# Designing a nanobody against BamE

The target was outer membrane protein assembly factor BamE from Bacteroidota.

Target sequence, possibly a single domain: MSYNPNYPFDKEKWLTNKDKRYELSADIIESKMLIGKTKSEIKQLLGDEGNSDNSDYWNYYLGFRSGFAIIDASVLYNEFEDGKAVKIGQRET

Starting nanobody, numbered sequentially along the chain: EVQLVESGGGLVQPGGSLRLSCTTSTSILRFNVMGWYRQAPGKQRELVASIINQDVLKYADSMKGRFTISRDNARNTVFLEMNNLTTEDTAVYYCNAKRLIGPDDDDDYWGQGTQVTVSS

Co-folded model of the target and the binder:
């Protein structure tokens, strides 16, 4: 990966440029800014992407990362326990 | 059990158009990815178009501009509008739906496919 920007989280950029969210996801994960947040608080921070309030596993679209042979989108996943985020990471779809 | 049913395939002349439909047995809002793949004889299955997290559209480069993916949430249906077809578009077209259920875990569903044949 020759170019993989890692910018500080910016809510406006997150909400308005979905194809470039991968530039912000490392900061979200490394800063742990979502850990301990409720589903409502995460919707306030990242927006409503149609994840069910009844699900303890949520996903946010990140875009397609730069690199050879990348054909699937990446997502930021959120795992919840007792209504609070306990694990945040990134995976391919 | 989730079921996907494709329809709308058939025989069409070059330059023609078809509209494929994929109806699911459950709400399409439950899936993180819905899309269309195709497979021609002797070739690997390839992505045609997909909808990611309800509103992000992805097209394979060779289909861009000719094909349009869309959805009707109320009817649990995803569409593929195919225009300006050529013989190279002849394939079985498959509907796919994927639900991400864990960091390494997916539910992945496929229809049985619908044949599209482009021939003079």
């Amino acid at each position: 990966m020759s170019y993989n920007p890692n910018y500080p989280f910016d809510k406006e950029k997150w909400l308005t440029n979905k194809d470039k969210r991968y530039e912000l996801s490392a900061d979200i994960i490394e800063s742990k800014m979502l850990i301990g947040k409720t589903k409502s608080e995460i919707k306030q921070l990242l927006g409503d992407e149609g994840n069910s309030d009844n699900s303890d596993y949520w996903n946010y679209y990140l875009g397609f990362r730069s690199g050879f042979a990348i054909i699937d989108a990446s997502v930021l996943y959120n795992e919840f326990e007792d209504g609070k985020a306990v694990k945040i990471g990134q995976r391919e779809t | 059990e989730v079921q996907l049913v494709e329809s709308g395939g058939g025989l069409v002349q070059p330059g023609g158009s078809l509209r494929l439909s994929c109806t699911t047995s459950t709400s399409i809002l439950r899936f993180n990815v819905m899309g269309w793949y195709r497979q021609a004889p002797g070739k690997q299955r390839e992505l045609v178009a997909s909808i990611i997290n309800q509103d992000v559209l992805k097209y394979a480069d060779s289909m861009k501009g000719r094909f349009t993916i869309s959805r009707d949430n109320a009817r649990n249906t995803v569409f593929l509008e195919m225009n300006n077809l050529t013989t190279e578009d002849t394939a079985v077209y498959y509907c796919n739906a994927k639900r991400l259920i864990g960091p390494d875990d997916d539910d992945d569903y496929w229809g049985q496919g619908t044949q599209v044949t482009v021939s003079s």

Every structure and every effect on binding described here was predicted by computer, and none was measured.

## CDR3 and the target's strands

Trial 1 made p.Ile101Pro + p.Asp105Thr in the binder's CDR3, where Ile101 had grazed target Tyr57 and Asp105 had grazed target Arg91. Predicted binding was reduced, and the starting sequence remained the working design. The variant had no reliable pose, so its contacts could not be read. Proline restricts the backbone and may have bent the loop unfavorably.

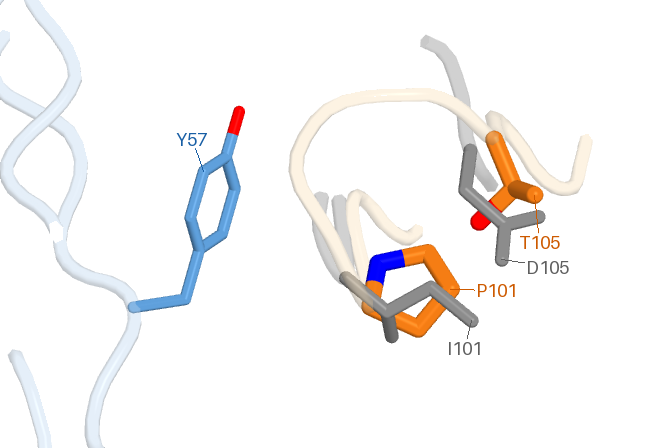
The binder's p.Ile101Pro + p.Asp105Thr near target Tyr57, with old side chains in gray, new ones in orange and target residues in blue. In every panel, a dashed line is a polar contact in that particular model; the text goes by what most predictions agree on, which may be fewer bonds.

Trial 2 combined p.Ile52Met + p.Pro103Trp. Ile52, in CDR2, had rested against target Tyr61 and Phe64, and Pro103, in CDR3, against target Tyr77 and Glu79. With these mutations, binding was likely to be poorer. No dependable pose emerged. Flexible methionine may have fitted the aromatic rings less well, or tryptophan may have failed to hold the loop as proline had.

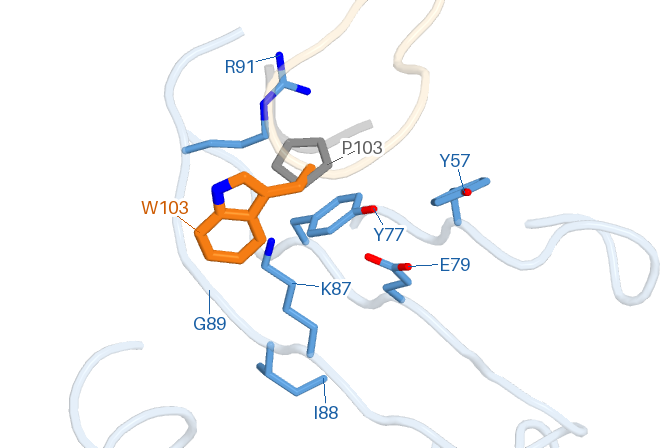
The binder's p.Pro103Trp with target Tyr57, Tyr77, Glu79 and Arg91.

Trial 3 tested p.Asn32Asp + p.Gly102Arg. Asn32, in CDR1, had brushed target Asn59, while the backbone of Gly102 had hydrogen-bonded to target Tyr57 and Arg91. The result was predicted to be a looser binder than the working design. Its placement was uncertain, but a backbone lying so close to the target may have left little room for arginine, which would also have brought like charge toward Arg91.

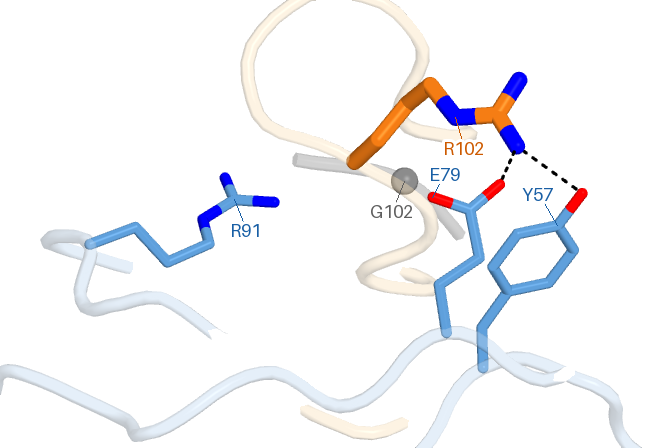
The binder's p.Gly102Arg with target Tyr57, Glu79 and Arg91.

Trial 4 introduced p.Leu100His + p.Pro103Leu. Leu100, in CDR3, had nestled against target Asn59, Val75 and Thr93, and Pro103 against target Tyr77 and Glu79. The computed outcome for binding was a steep decline, with no trustworthy pose. A flat, polar histidine may have been a poor match for Val75, though losing the proline could have mattered as much.

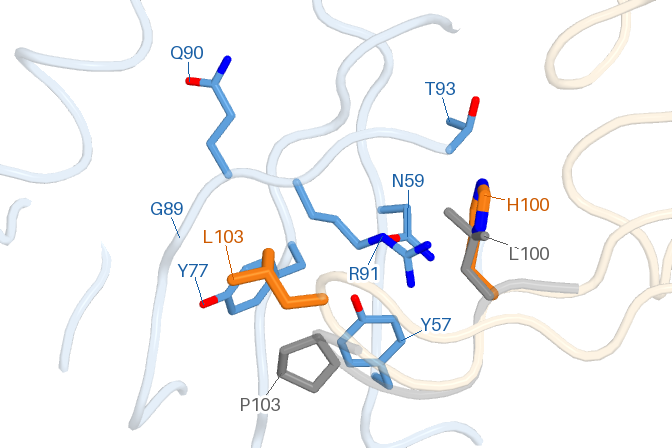
The binder's p.Leu100His + p.Pro103Leu laid onto the earlier design's pose, with target Asn59, Tyr77 and Thr93.

Trial 5 made p.Val56Trp + p.Pro103Trp. Val56, in CDR2, had leaned on target Tyr61, and Pro103 on target Tyr77 and Glu79. Modelled affinity fell sharply, and the binder could not be placed with confidence. Large rings can bury more surface, but only where there is space, and one or both sites may have lacked it.

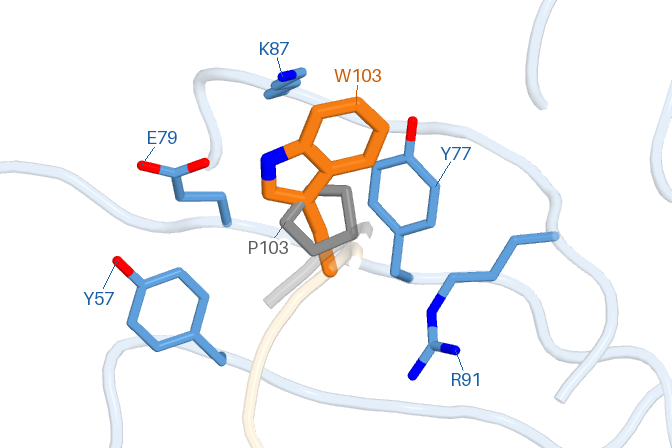
The binder's p.Pro103Trp with target Tyr77, Glu79 and Lys87.

Trial 6 changed neighbors with p.Gly102Val + p.Pro103Ile. The glycine had made backbone hydrogen bonds to target Tyr57 and Arg91, and the proline had met target Tyr77 and Glu79. The predicted effect on binding was strongly detrimental, and the pose was unresolved. Glycine and proline often shape turns, which residues branched at the beta carbon, such as valine and isoleucine, may have been unable to reproduce.

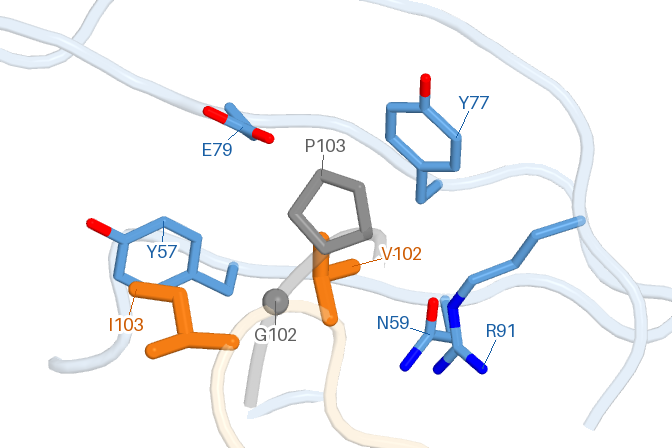
The binder's p.Gly102Val + p.Pro103Ile with target Tyr57, Tyr77, Glu79 and Arg91.

## Around the target's Asn59 and Thr93

Trial 7 paired p.Asn32Gln + p.Lys98Gln. Asn32 had only skimmed target Asn59, and Lys98, in CDR3, had only skimmed target Thr93. Predicted binding was greatly reduced, with no convincing pose. Such faint contacts did not explain so large a loss.

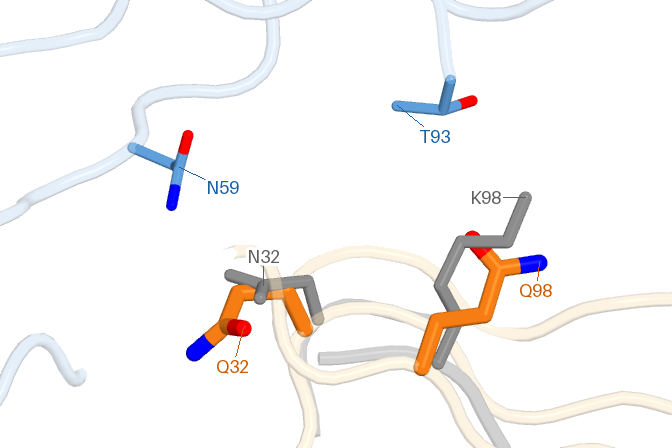
The binder's p.Asn32Gln + p.Lys98Gln with target Asn59 and Thr93.

Trial 8 made p.Val33Glu + p.Ile101Val. Val33, in CDR1, had sat against target Thr93, and Ile101 had grazed target Tyr57. Binding was expected to be poorer. Glu33 hardly reached Thr93, Val101 still only grazed Tyr57, and binder Asn53 gained a hydrogen bond to target Asn59. Trading a nonpolar contact for a charged side chain may have cost more than that bond returned.

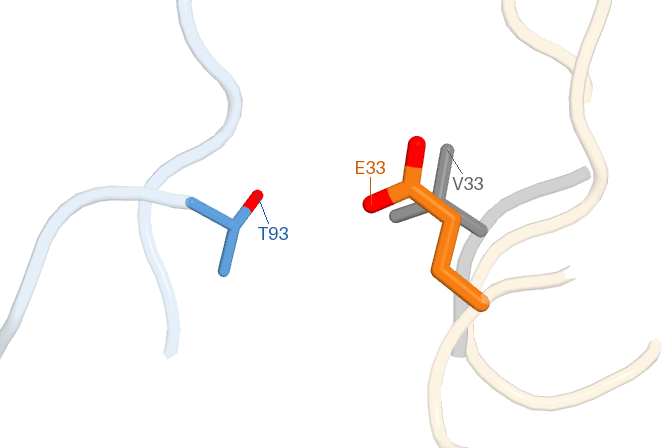
The binder's p.Val33Glu with target Thr93.

Trial 9 evaluated p.Leu100Ile + p.Pro103Leu. Leu100 had covered target Asn59, Val75 and Thr93, and Pro103 had lain against target Tyr77 and Glu79. The variant was predicted to bind more loosely than the working design and lacked a reliable pose. The loss was smaller than in trial 4, which shared Leu103, suggesting that position 100 tolerated an aliphatic side chain better than histidine.

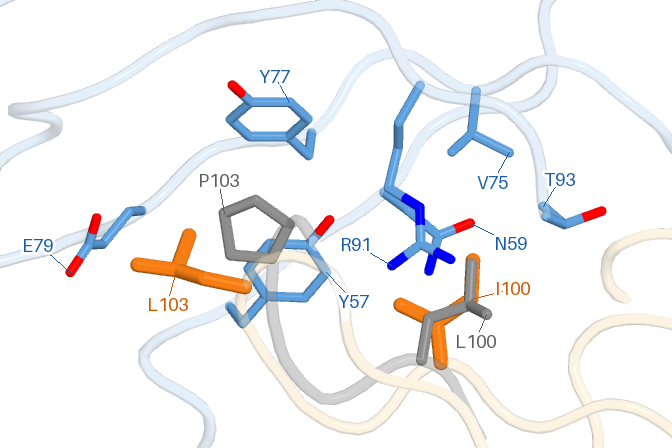
The binder's p.Leu100Ile + p.Pro103Leu with target Asn59, Val75, Tyr77 and Thr93.

Trial 10 introduced p.Val33Ile + p.Asn53Leu. Val33 had sat against target Thr93, and Asn53, in CDR2, had touched and hydrogen-bonded to target Glu49. The computed outcome was an improvement in binding, and both mutations entered the working design. Ile33 kept the Thr93 contact, Leu53 settled against target Asn59, Tyr60 and Tyr61, and binder Ile52 gained contact with target Ala73. Burying leucine beside the tyrosines plausibly outweighed a hydrogen bond for which water could compete, although the two mutations were not tested separately.

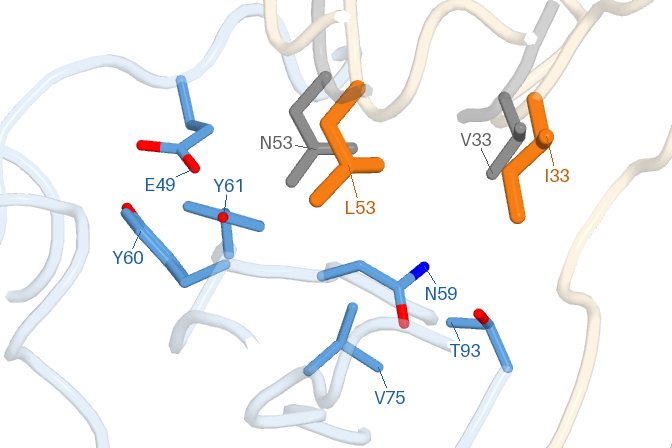
The binder's p.Val33Ile + p.Asn53Leu with target Glu49, Asn59, Tyr60, Tyr61 and Thr93.

## Beside the target's Tyr57

Trial 11 made p.Ile101Arg + p.Asp107Glu in CDR3. Ile101 had grazed target Tyr57, and Asp107 had had no lasting target contact. Modelled affinity climbed, and both mutations were carried into the working design.

Arg101 lay against Tyr57, while Glu107 still had no stable partner. New hydrogen bonds joined binder Lys58 to the backbone of target Ile71, binder Arg99 to target Ser55, and the backbone of binder Leu100 to target Asn59. Binder Gly102 lost its bond to Tyr57, and Pro103 left target Tyr57 and Glu79. Arginine's long side chain and flat, charged tip suit an aromatic ring and may have reseated the loop, but a role for Glu107 could not be excluded.

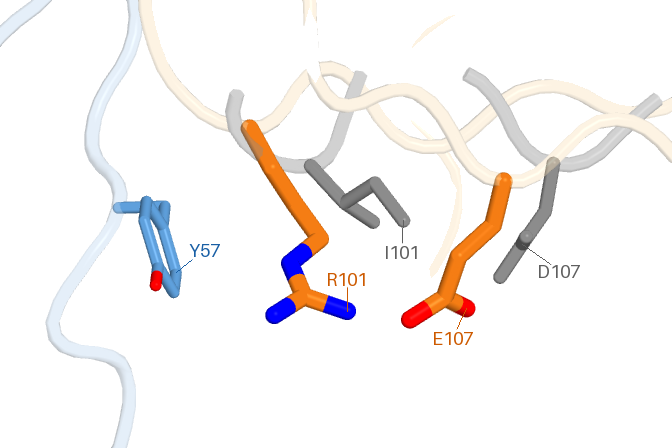
The binder's p.Ile101Arg + p.Asp107Glu near target Tyr57.

Trial 12 tried p.Lys98Ile + p.Arg101Leu. Lys98 by then had no persistent target contact, and Arg101 had rested on target Tyr57. The predicted effect on binding was detrimental, so the working design stood. Ile98 found no partner, and Leu101 only brushed Tyr57. Binder Gly102 and Pro103 returned to that tyrosine, while the hydrogen bonds from binder Lys58 and Arg99 disappeared. This partial reversal of trial 11 suggested that hydrophobicity alone could not replace arginine.

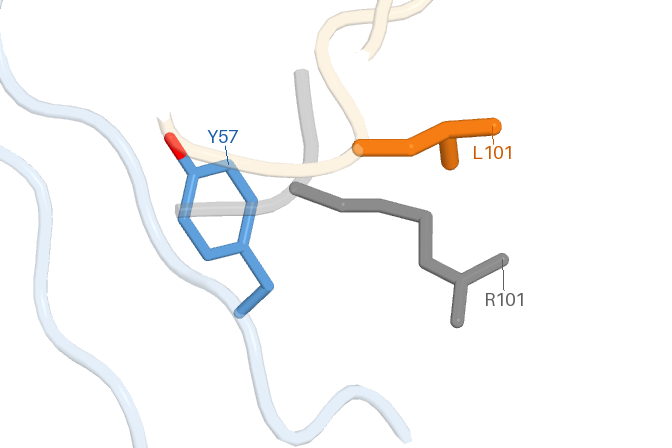
The binder's p.Arg101Leu with target Tyr57.

## Across the CDR loops

Trial 13 restored the starting residues with p.Ile33Val + p.Leu53Asn. Ile33 had contacted target Thr93, and Leu53 had lain against target Asn59, Tyr60 and Tyr61. Predicted binding was much reduced. Val33 still reached Thr93, but Asn53 went back to target Glu49. Binder Arg99 lost target Ser55, and binder Leu100 lost target Val75. The pair from trial 10 thus still mattered, perhaps partly by helping to seat CDR3.

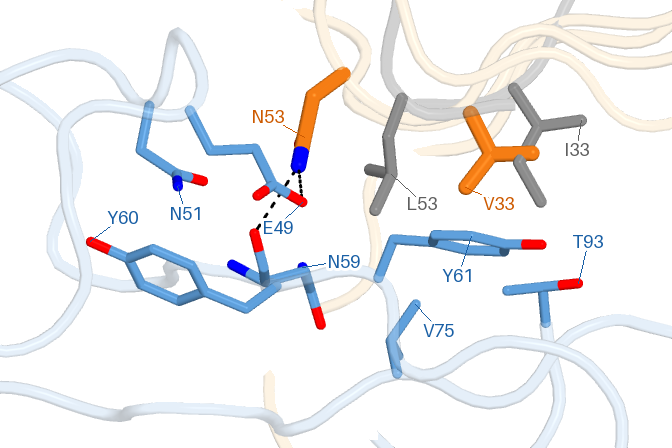
The binder's p.Ile33Val + p.Leu53Asn with target Glu49, Asn59, Tyr60, Tyr61 and Thr93.

Trial 14 made p.Leu100Phe + p.Asp104Arg. Leu100 had covered target Asn59, Val75 and Thr93, with a backbone hydrogen bond to Asn59, and Asp104, also in CDR3, had grazed target Arg91. Binding was likely to be far poorer. Phe100 touched target Tyr57, Asn59 and Thr93 but gave up Val75 and the backbone bond. Binder Arg101 lost Tyr57, and Arg104 had no steady partner. The ring may have displaced the loop, and the added positive charge may have been repelled by Arg91.

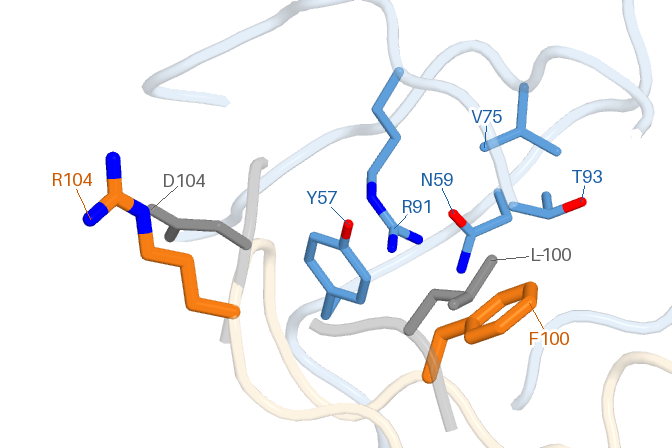
The binder's p.Leu100Phe + p.Asp104Arg with target Tyr57, Asn59, Val75, Arg91 and Thr93.

Trial 15 evaluated p.Leu53Val + p.Leu100Ile. Leu53 had met target Asn59, Tyr60 and Tyr61, and Leu100 had met target Asn59, Val75 and Thr93. The result was predicted to be a much looser binder than the working design. Val53 touched only target Glu49 and Tyr61. Ile100 kept the backbone bond to Asn59 but lay against target Arg91 and Thr93, away from Val75. Both replacements were hydrophobic, so leucine's reach and branching pattern probably mattered at one or both sites.

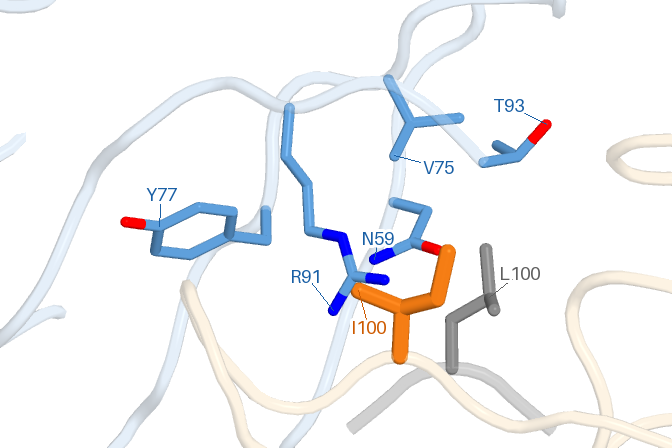
The binder's p.Leu100Ile with target Asn59, Val75, Arg91 and Thr93.

Trial 16 introduced p.Arg101Gly + p.Asp106Lys. Arg101 had rested on target Tyr57, and Asp106, in CDR3, had formed a salt bridge with target Arg91. The computed outcome for binding was a large decline. The Gly101 backbone hydrogen-bonded to Arg91, Lys106 to the backbone of target Thr93, and binder framework residue Tyr37 engaged target Ile71 and Asp72. These contacts apparently did not make up for losing the tyrosine contact, the salt bridge and the hydrogen bonds from binder Lys58 and Arg99.

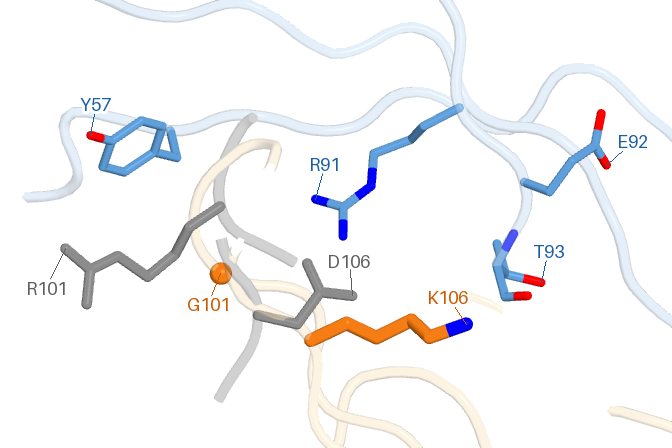
The binder's p.Arg101Gly + p.Asp106Lys with target Tyr57, Arg91 and Thr93.

Trial 17 made p.Val56Leu + p.Asp104Glu. Val56 had leaned on target Tyr61, and Asp104 had grazed target Arg91. Modelled affinity dropped steeply. Leu56 still met Tyr61, and Glu104 had no lasting contact. Binder Tyr37 and Leu47, both in the framework, gained contacts, while binder Ile52 lost target Ala73, Asp55 lost its salt bridge to target Lys18, and Lys58 lost its bond to target Ile71. Even this modest added bulk may have shifted CDR2.

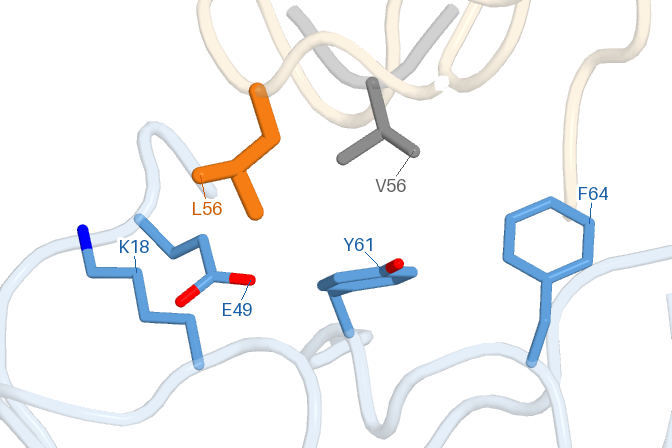
The binder's p.Val56Leu with target Lys18, Glu49, Tyr61 and Phe64.

Trial 18 combined p.Arg101Asp + p.Asp104Gly. Arg101 had rested on target Tyr57, and Asp104 had grazed target Arg91. The predicted effect on binding was strongly detrimental. Asp101 hardly touched Tyr57, and Gly104 had no stable partner. The hydrogen bonds from binder Lys58 and Arg99 were lost, as was the contact between binder Leu100 and target Val75. Short, acidic aspartate probably suited the ring poorly, and glycine may have loosened the loop.

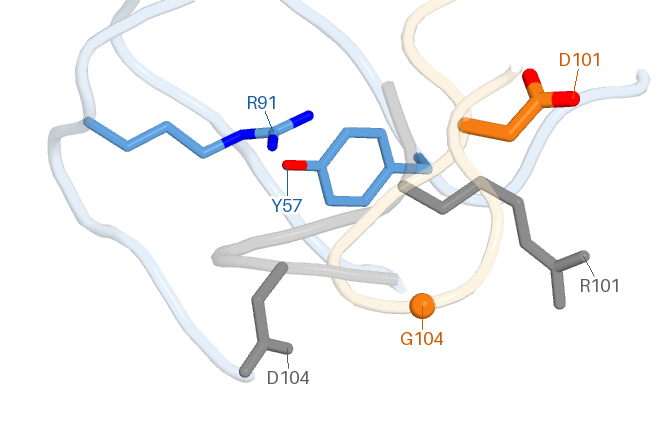
The binder's p.Arg101Asp + p.Asp104Gly with target Tyr57 and Arg91.

## The interface as a whole

The best design came from trial 11 and carried p.Val33Ile + p.Asn53Leu + p.Ile101Arg + p.Asp107Glu. It was predicted to bind far better than the starting nanobody, with moderate confidence in the modelled interface.

Final sequence: EVQLVESGGGLVQPGGSLRLSCTTSTSILRFNIMGWYRQAPGKQRELVASIILQDVLKYADSMKGRFTISRDNARNTVFLEMNNLTTEDTAVYYCNAKRLRGPDDDEDYWGQGTQVTVSS

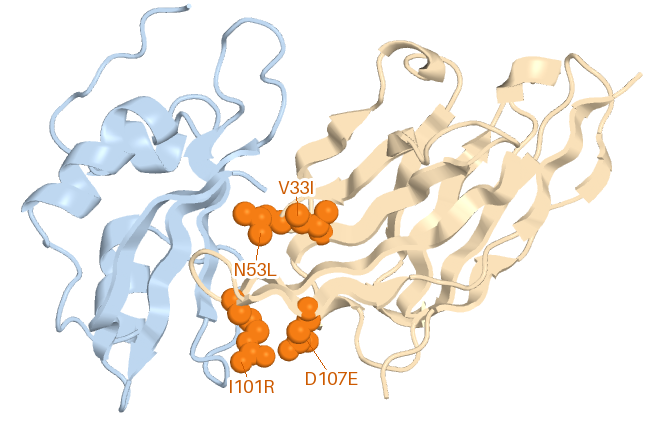
The whole final complex, with the target in pale blue, the binder in pale orange and side chains that differ from the start as orange spheres.

The predictions favored a nonpolar center of well-fitted binder side chains: Leu53 on target Asn59, Tyr60 and Tyr61, and Leu100 on target Asn59, Val75 and Thr93. Beside them, binder Ile33, Ile52 and Val56 met target Thr93, Ala73 and Tyr61, respectively. In CDR3 they favored a long, positively charged Arg101 against target Tyr57, followed by Gly102, with its backbone bonded to target Arg91, and Pro103 against target Tyr77 and Lys87.

Polar contacts completed the modelled interface, with binder Asp55 pairing with target Lys18, Lys58 with target Asp72 and the Ile71 backbone, Arg99 with target Ser55, and Asp106 with target Arg91. Of these binder residues, only Asp106 was ever mutated.

Because mutations came in pairs, the advice for any single position remains an inference. On that footing, the predictions argued against replacing either central leucine or the Gly102–Pro103 pair, enlarging Val56, placing an acid at binder position 33 or 101, and bringing positive charge toward the target's Arg91.